Q: A methionine on one helix of the target, a bacterial anti-sigma factor antagonist, sits among the side chains of a nanobody binder.

The target is: MRFTVEIRDGVLLVSLLADLTFDWFMEFDEQIRQALAPQVTHGILDLSRAHHLDSSGLGVIARLHRDLKARGGGLILAGVVPPIDNLLQMVGFHHHLRMYPTLEEALATLRLAPRTPQN

The starting nanobody is: EVQLVESGGGLVRAGGSLRLSCAASLRSSDINILAMGWFRQDPGKEREFVAAIPWSTDYTSYPDSVKGRFTISKDNARNAVYLQMNNLKPEDTAVYYCAVLALYGRSNLLRLYWGQGTQVTVSS

Structure prediction before any mutation:
């Protein structure tokens, strides 16, 4: 499994389990599109397990952000640490969307509770 | 592969100015520059972002610590980027590294290349 998608309290939560690359970005994009009900306006994309991005990955992130902005919200990036942090700063993503080093910080900005470990 | 040559570092008094230059040499026509920029590093610390400029636009970015004092510019024809540093403070003392974000041709792989660094020392 390359990623997870869930809706929690009306917020799209996406976690990458592998690098978002040209090999599977169309599947990712399609599943996100299917999960975006009309009332969903905000999302969090957790990058903490990704080590690299390619141009396809950057494009998908930018498009998802634009789609959520059009709904009145936007995309928040979580798990943004070096080297991904350096890369995103070089392309200027920090001017367009919010980025946080941890998922917990990103969740807090939307008033979502941290994910409880285990059942 | 990308090779980066920085120049323009040195010793300057607080309140002074320096201009850093960096030229990129591309070893293959399959390499496309997406952005160039500058980071700086004190010994024993992580590299800190200083400035970046995309290759296709003039949309510059800076952290608050240097905003208003530092200006990045580019020369696309020479694959070069420049950092004008004004009103320098002792806190600006660091090794400054040029960085290039490049797309490697057919693979769409993004790579971040670093220069050797140039020392900037700001004395009181």
């Amino acid at each position: 499994m390359r990623f997870t998608v869930e809706i929690r309290d009306g917020v799209l939560l996406v976690s990458l389990l592998a690098d978002l690359t040209f090999d599977w970005f169309m599947e990712f994009d399609e599943q996100i599109r299917q999960a975006l009900a009309p009332q969903v306006t905000h999302g969090i994309l957790d990058l903490s397990r990704a080590h690299h991005l390619d141009s396809s990955g950057l494009g998908v992130i930018a498009r998802l952000h634009r789609d959520l902005k059009a709904r009145g919200g936007g995309l928040i990036l979580a798990g943004v640490v070096p080297p991904i942090d350096n890369l995103l700063q070089m392309v200027g993503f920090h001017h367009h969307l919010r980025m946080y080093p941890t998922l917990e910080e990103a969740l807090a900005t939307l008033r979502l509770a941290p994910r409880t470990p285990q059942n | 592969e990308v090779q980066l040559v920085e120049s323009g570092g040195g010793l300057v008094r607080a309140g002074g100015s320096l201009r850093l230059s960096c030229a990129a040499s591309l070893r293959s026509s399959d390499i496309n520059i997406l952005a160039m920029g500058w980071f700086r590093q004190d010994p024993g610390k992580e590299r800190e972002f200083v400035a970046a400029i995309p290759w296709s636009t003039d949309y510059t970015s800076y952290p608050d610590s240097v905003k208003g004092r530092f200006t990045i510019s580019k020369d696309n024809a020479r694959n070069a980027v420049y950092l004008q540093m004004n009103n320098l403070k002792p806190e600006d003392t660091a090794v400054y590294y040029c960085a290039v974000l490049a797309l490697y041709g057919r693979s769409n792989l993004l790579r971040l290349y670093w220069g050797q660094g140039t020392q900037v020392t700001v004395s009181s």

What surrounds that methionine?

A: Target M90 is ringed by binder A35, F39, A52, A99, L101 and L112. Numbering runs sequentially along each chain, with no antibody scheme. Every structure and outcome here is a computed prediction, not a measurement.

Q: The first step is A35->L in CDR1, where alanine rests against target M90. Is this variant predicted to be the better binder?

A: No, it is comparable, so alanine stays. Leucine still meets M90, but binder L112 loses that contact, binder Y59 and S61 leave target H95, and binder E46 nears the like-charged target D85.

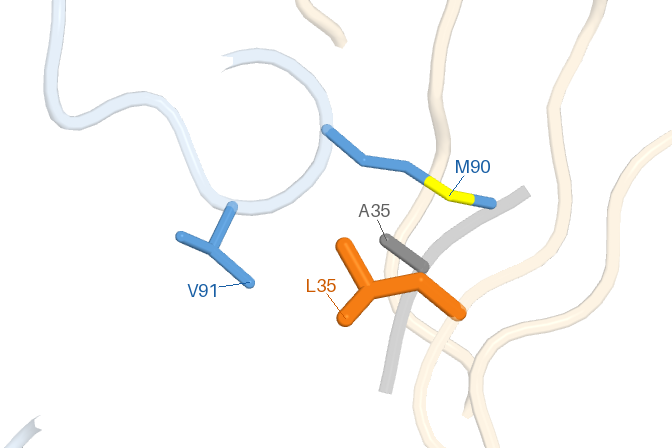
A35->L beside target M90 and V91, with the old side chain gray, the new one orange and target residues blue. Here and below, any dashes link polar atoms that lie close in one sampled model; the text follows the consensus of the predictions, so the two can differ.

Q: In CDR2, A52 touches target M90, and in CDR3, N108 makes a backbone hydrogen bond with target S55. Does A52->Y + N108->T gain affinity?

A: No, predicted affinity falls sharply, and both are dropped. No reliable binding position emerges. Tyrosine may crowd M90, but neither substitution is tested alone.

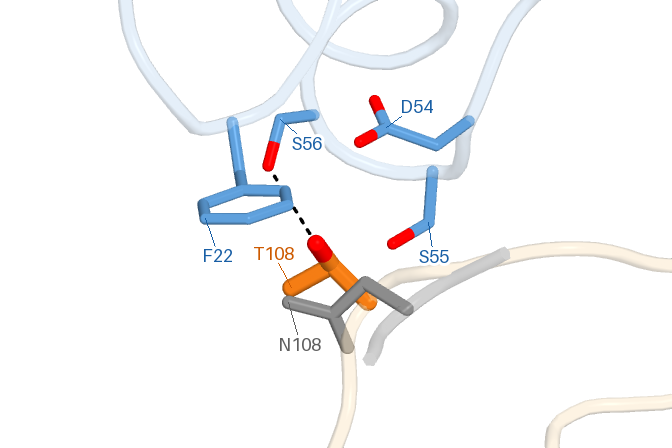
N108->T with target F22, D54, S55 and S56.

Q: Binder A35 and L112 flank target M90, while L109 grazes target D54. What's the verdict on A35->V + L109->R + L112->A?

A: Unfavorable: predicted binding is far weaker, and the starting design stands. The variant's placement is uncertain, and this step cannot apportion the blame.

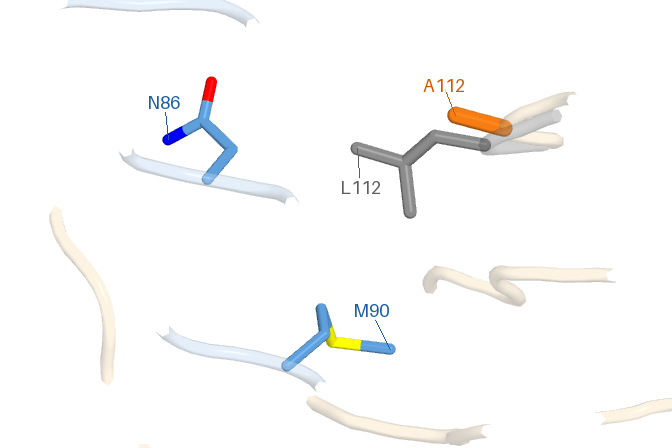
L112->A near target N86 and M90, with the variant laid onto the earlier design's pose.

Q: Does L112->A alone, shortening that CDR3 contact with target M90, bind more tightly than the best design so far?

A: No, modelled binding is far weaker, again without a dependable placement. Leucine stays, probably being needed as a hydrophobic wall beside M90.

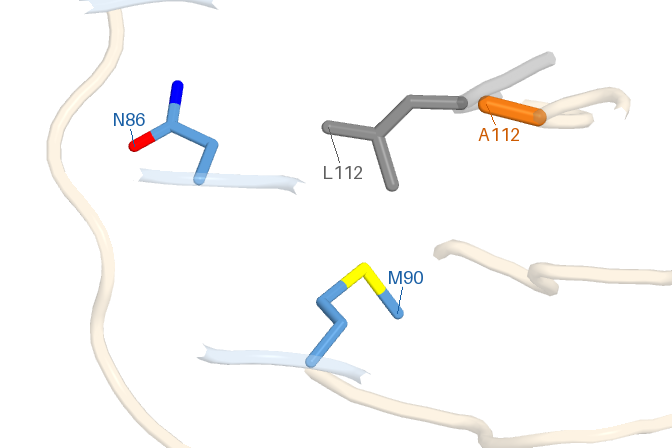
L112->A with target N86 and M90.

Q: S107 in CDR3 brushes target F22. Would S107->T improve the design?

A: Yes, it is a predicted improvement and becomes the best design so far. Threonine holds no consistent target contact, so the contacts don't explain the gain.

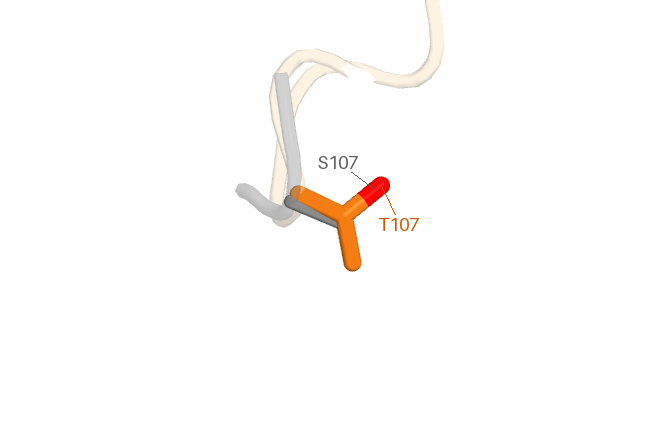
S107->T, with no target residue close enough to draw.

Q: Binder L112 now lies against target N86 and M90. Is the L112->P variant predicted to bind better?

A: No, far worse, and it is discarded. The complex becomes uncertain. Like alanine, proline lacks leucine's reach, and it may also distort the backbone.

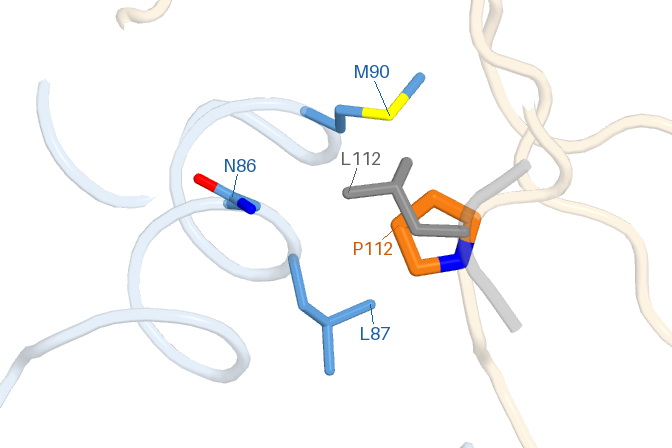
L112->P with target N86, L87 and M90.

Q: P54 in CDR2 has no lasting target contact. Is P54->R a gain-of-affinity substitution?

A: Yes, predicted affinity improves, and it carries forward. Arginine lies against target V91 and hydrogen-bonds to its backbone. The gain need not come from those contacts, though, since removing proline may relax the loop.

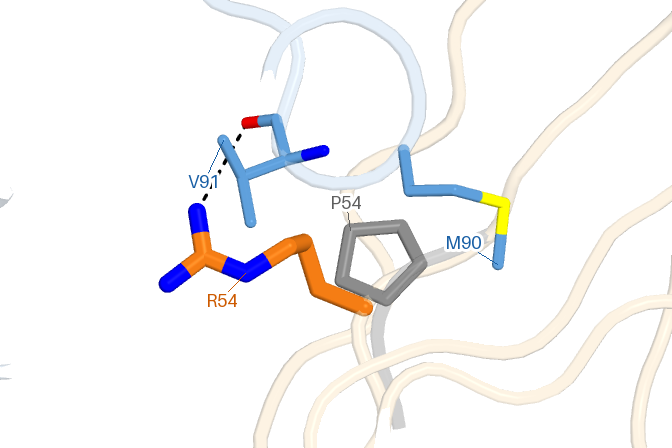
P54->R with target M90 and V91.

Q: In CDR3, L103 skims target S55, and N108 bonds to the backbone of S55. What's the verdict on L103->K + N108->G?

A: Favorable: predicted binding is stronger, and both are kept. Lysine hydrogen-bonds to S55, while glycine only grazes target D54. Binder T107 now meets target F22, and binder L110 gains a backbone hydrogen bond with target L53. A more flexible loop may settle closer, but neither substitution can claim sole credit.

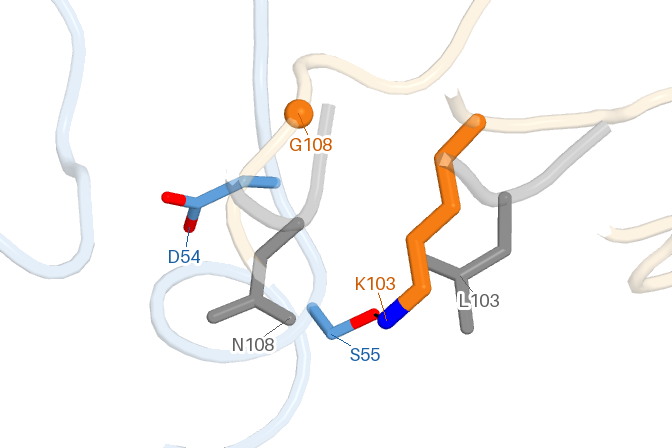
L103->K + N108->G with target D54 and S55.

Q: G37 in CDR1 only just reaches target M90. Does G37->M bind more tightly than the best design so far?

A: No, computed binding is far weaker, so glycine stays. The variant finds no convincing position, plausibly because its long side chain takes space that M90 needs.

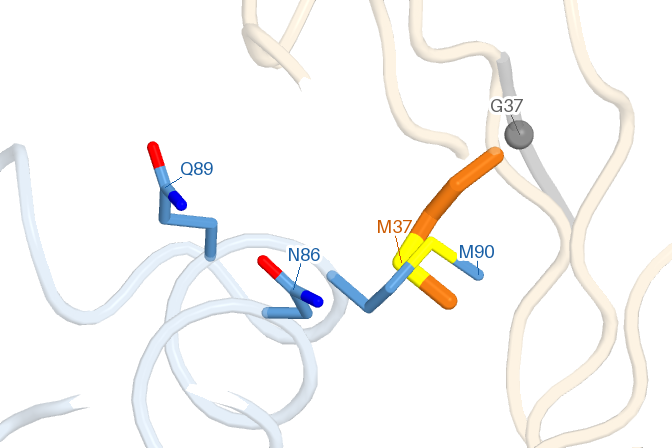
G37->M near target N86, Q89 and M90, with the variant laid onto the earlier design's pose.

Q: S61 in CDR2 contacts target H95. Would switching to S61->T be an improvement?

A: No, it is a lateral change in the prediction, and serine remains. Threonine touches target G92 as well as H95, without evident benefit.

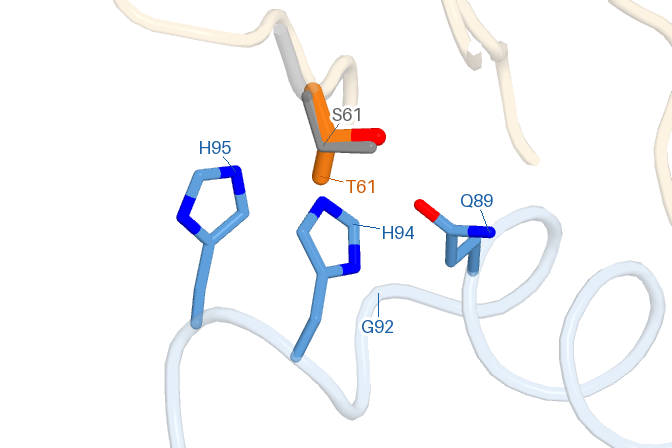
S61->T with target Q89, G92, H94 and H95.

Q: Binder R54 touches target V91 and bonds to its backbone. Is R54->S predicted to be the better binder?

A: No, it is comparable, and arginine stays. Serine has no stable target contact, which suggests that the earlier gain owes more to losing proline than to reaching V91.

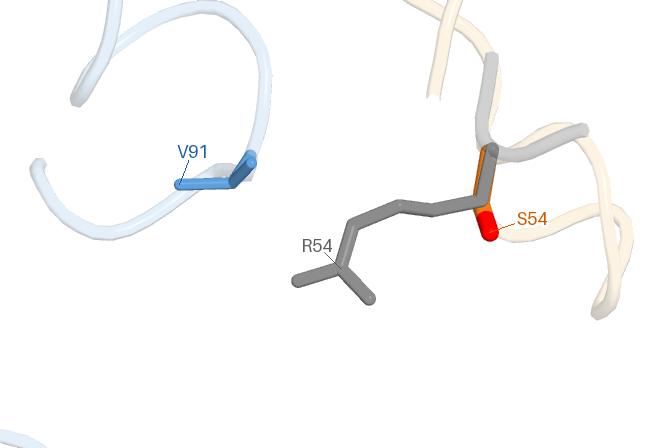
R54->S with target V91.

Q: In CDR2, Y59 now hydrogen-bonds to target H96. In CDR3, Y104 has no regular partner, and T107 meets target F22. Does Y59->I + Y104->R + T107->H gain affinity?

A: Yes, expected affinity improves, and all three carry forward. Histidine keeps the F22 contact, while I59 and R104 make no persistent target contact. A ring may suit the aromatic F22, but the three effects are not separated.

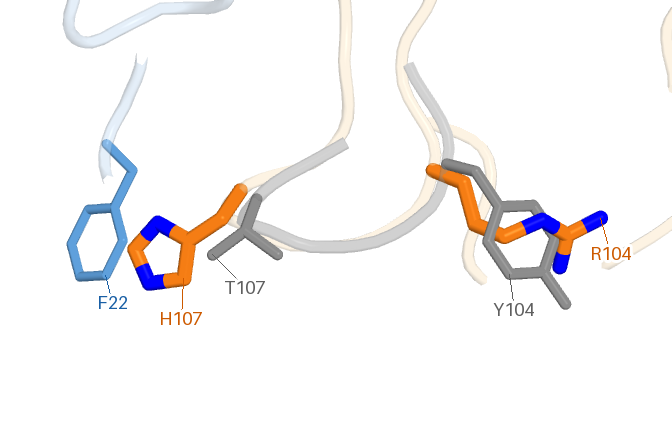
Y104->R + T107->H with target F22.

Q: L101 in CDR3 nestles against target L87 and M90. What's the verdict on L101->Y?

A: Unfavorable: predicted binding is much weaker, so leucine stays. Tyrosine keeps both contacts and adds target V91, while binder R54 stops resting against V91. A bulky ring with a polar tip probably fits this hydrophobic patch poorly.

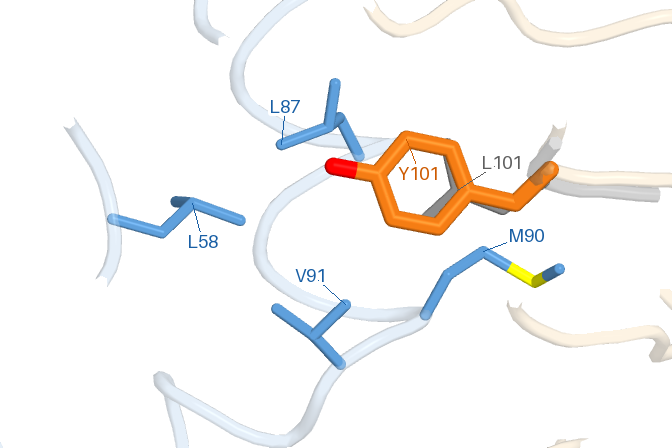
L101->Y with target L58, L87, M90 and V91.

Q: Binder A35 still touches target M90. Does A35->F bind more tightly than the best design so far?

A: No, modelled binding is essentially unchanged, and alanine remains. Phenylalanine reaches target M90 and V91, but binder R54 loses its hold on V91, and binder L112 loses M90. The gains and losses may cancel.

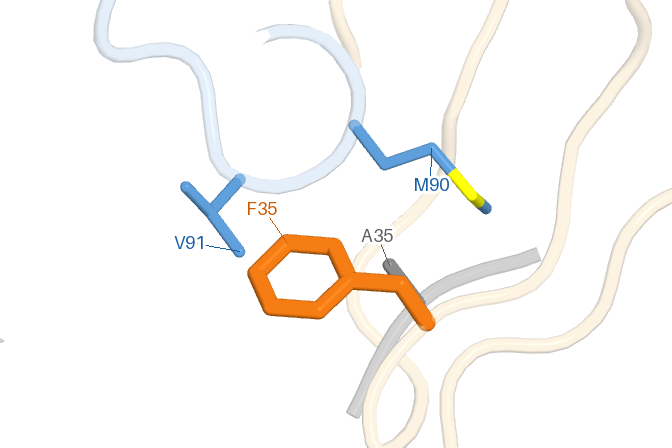
A35->F with target M90 and V91.

Q: Would R54->K, replacing the arginine bonded to the backbone of target V91, improve the design?

A: No, it is predicted to be a sideways move, so arginine stays. Lysine touches V91 without the hydrogen bond, again suggesting that the bond is dispensable.

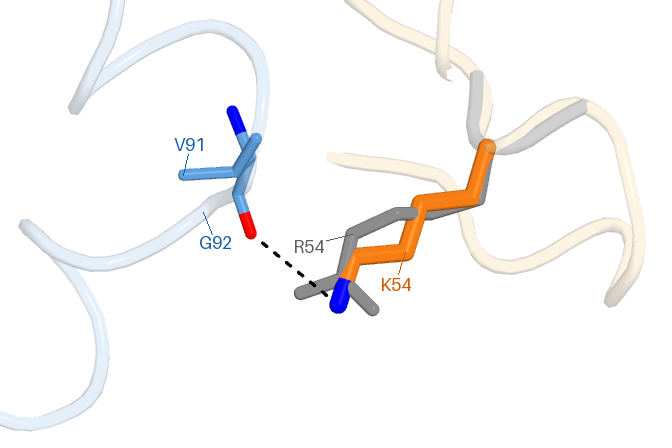
R54->K with target V91 and G92.

Q: V100 in CDR3 makes only glancing contact with target M90. Is V100->N predicted to bind better?

A: No, about equally, and valine is retained. Asparagine's contact is just as marginal, which may be why its polarity is tolerated.

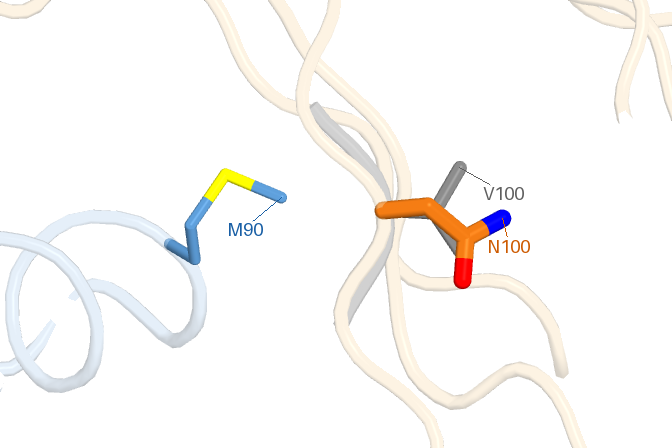
V100->N with target M90.

Q: Which design is best overall?

A: The one carrying P54->R + Y59->I + L103->K + Y104->R + S107->H + N108->G. It is predicted to bind far better than the start, with a confidently modelled interface.

Its sequence is: EVQLVESGGGLVRAGGSLRLSCAASLRSSDINILAMGWFRQDPGKEREFVAAIRWSTDITSYPDSVKGRFTISKDNARNAVYLQMNNLKPEDTAVYYCAVLAKRGRHGLLRLYWGQGTQVTVSS

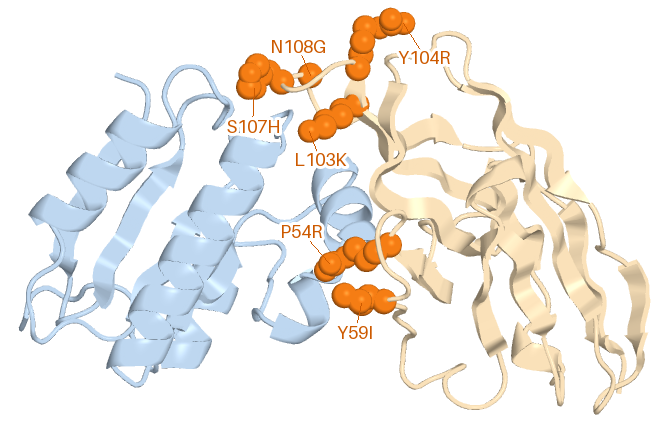
The final complex, with the target pale blue, the binder pale orange and side chains that differ from the start as orange spheres.

Q: What does this target want from a binder?

A: The predictions favor a fitted hydrophobic pocket for target M90, built from binder A35, F39, A52, A99, L101 and L112. They favor leucine at 101 and 112 and glycine at 37. Beside the pocket, binder L110 covers target L53, L58 and L87, and framework F49 and W114 meet target Q89 and N86 respectively, though these go untested.

At the rim, the favored binder has K103 bonding to target S55, a flexible G108, and H107 against target F22, each supported only as part of a group. Binder position 54 accepts arginine, lysine or serine in place of proline, and positions 35, 61 and 100 tolerate some change without gain.

The predictions argue against shortening L112 or making it proline, putting tyrosine at 101, and adding bulk at 37 or possibly 52. Around M90, fit appears to matter more than extra contact.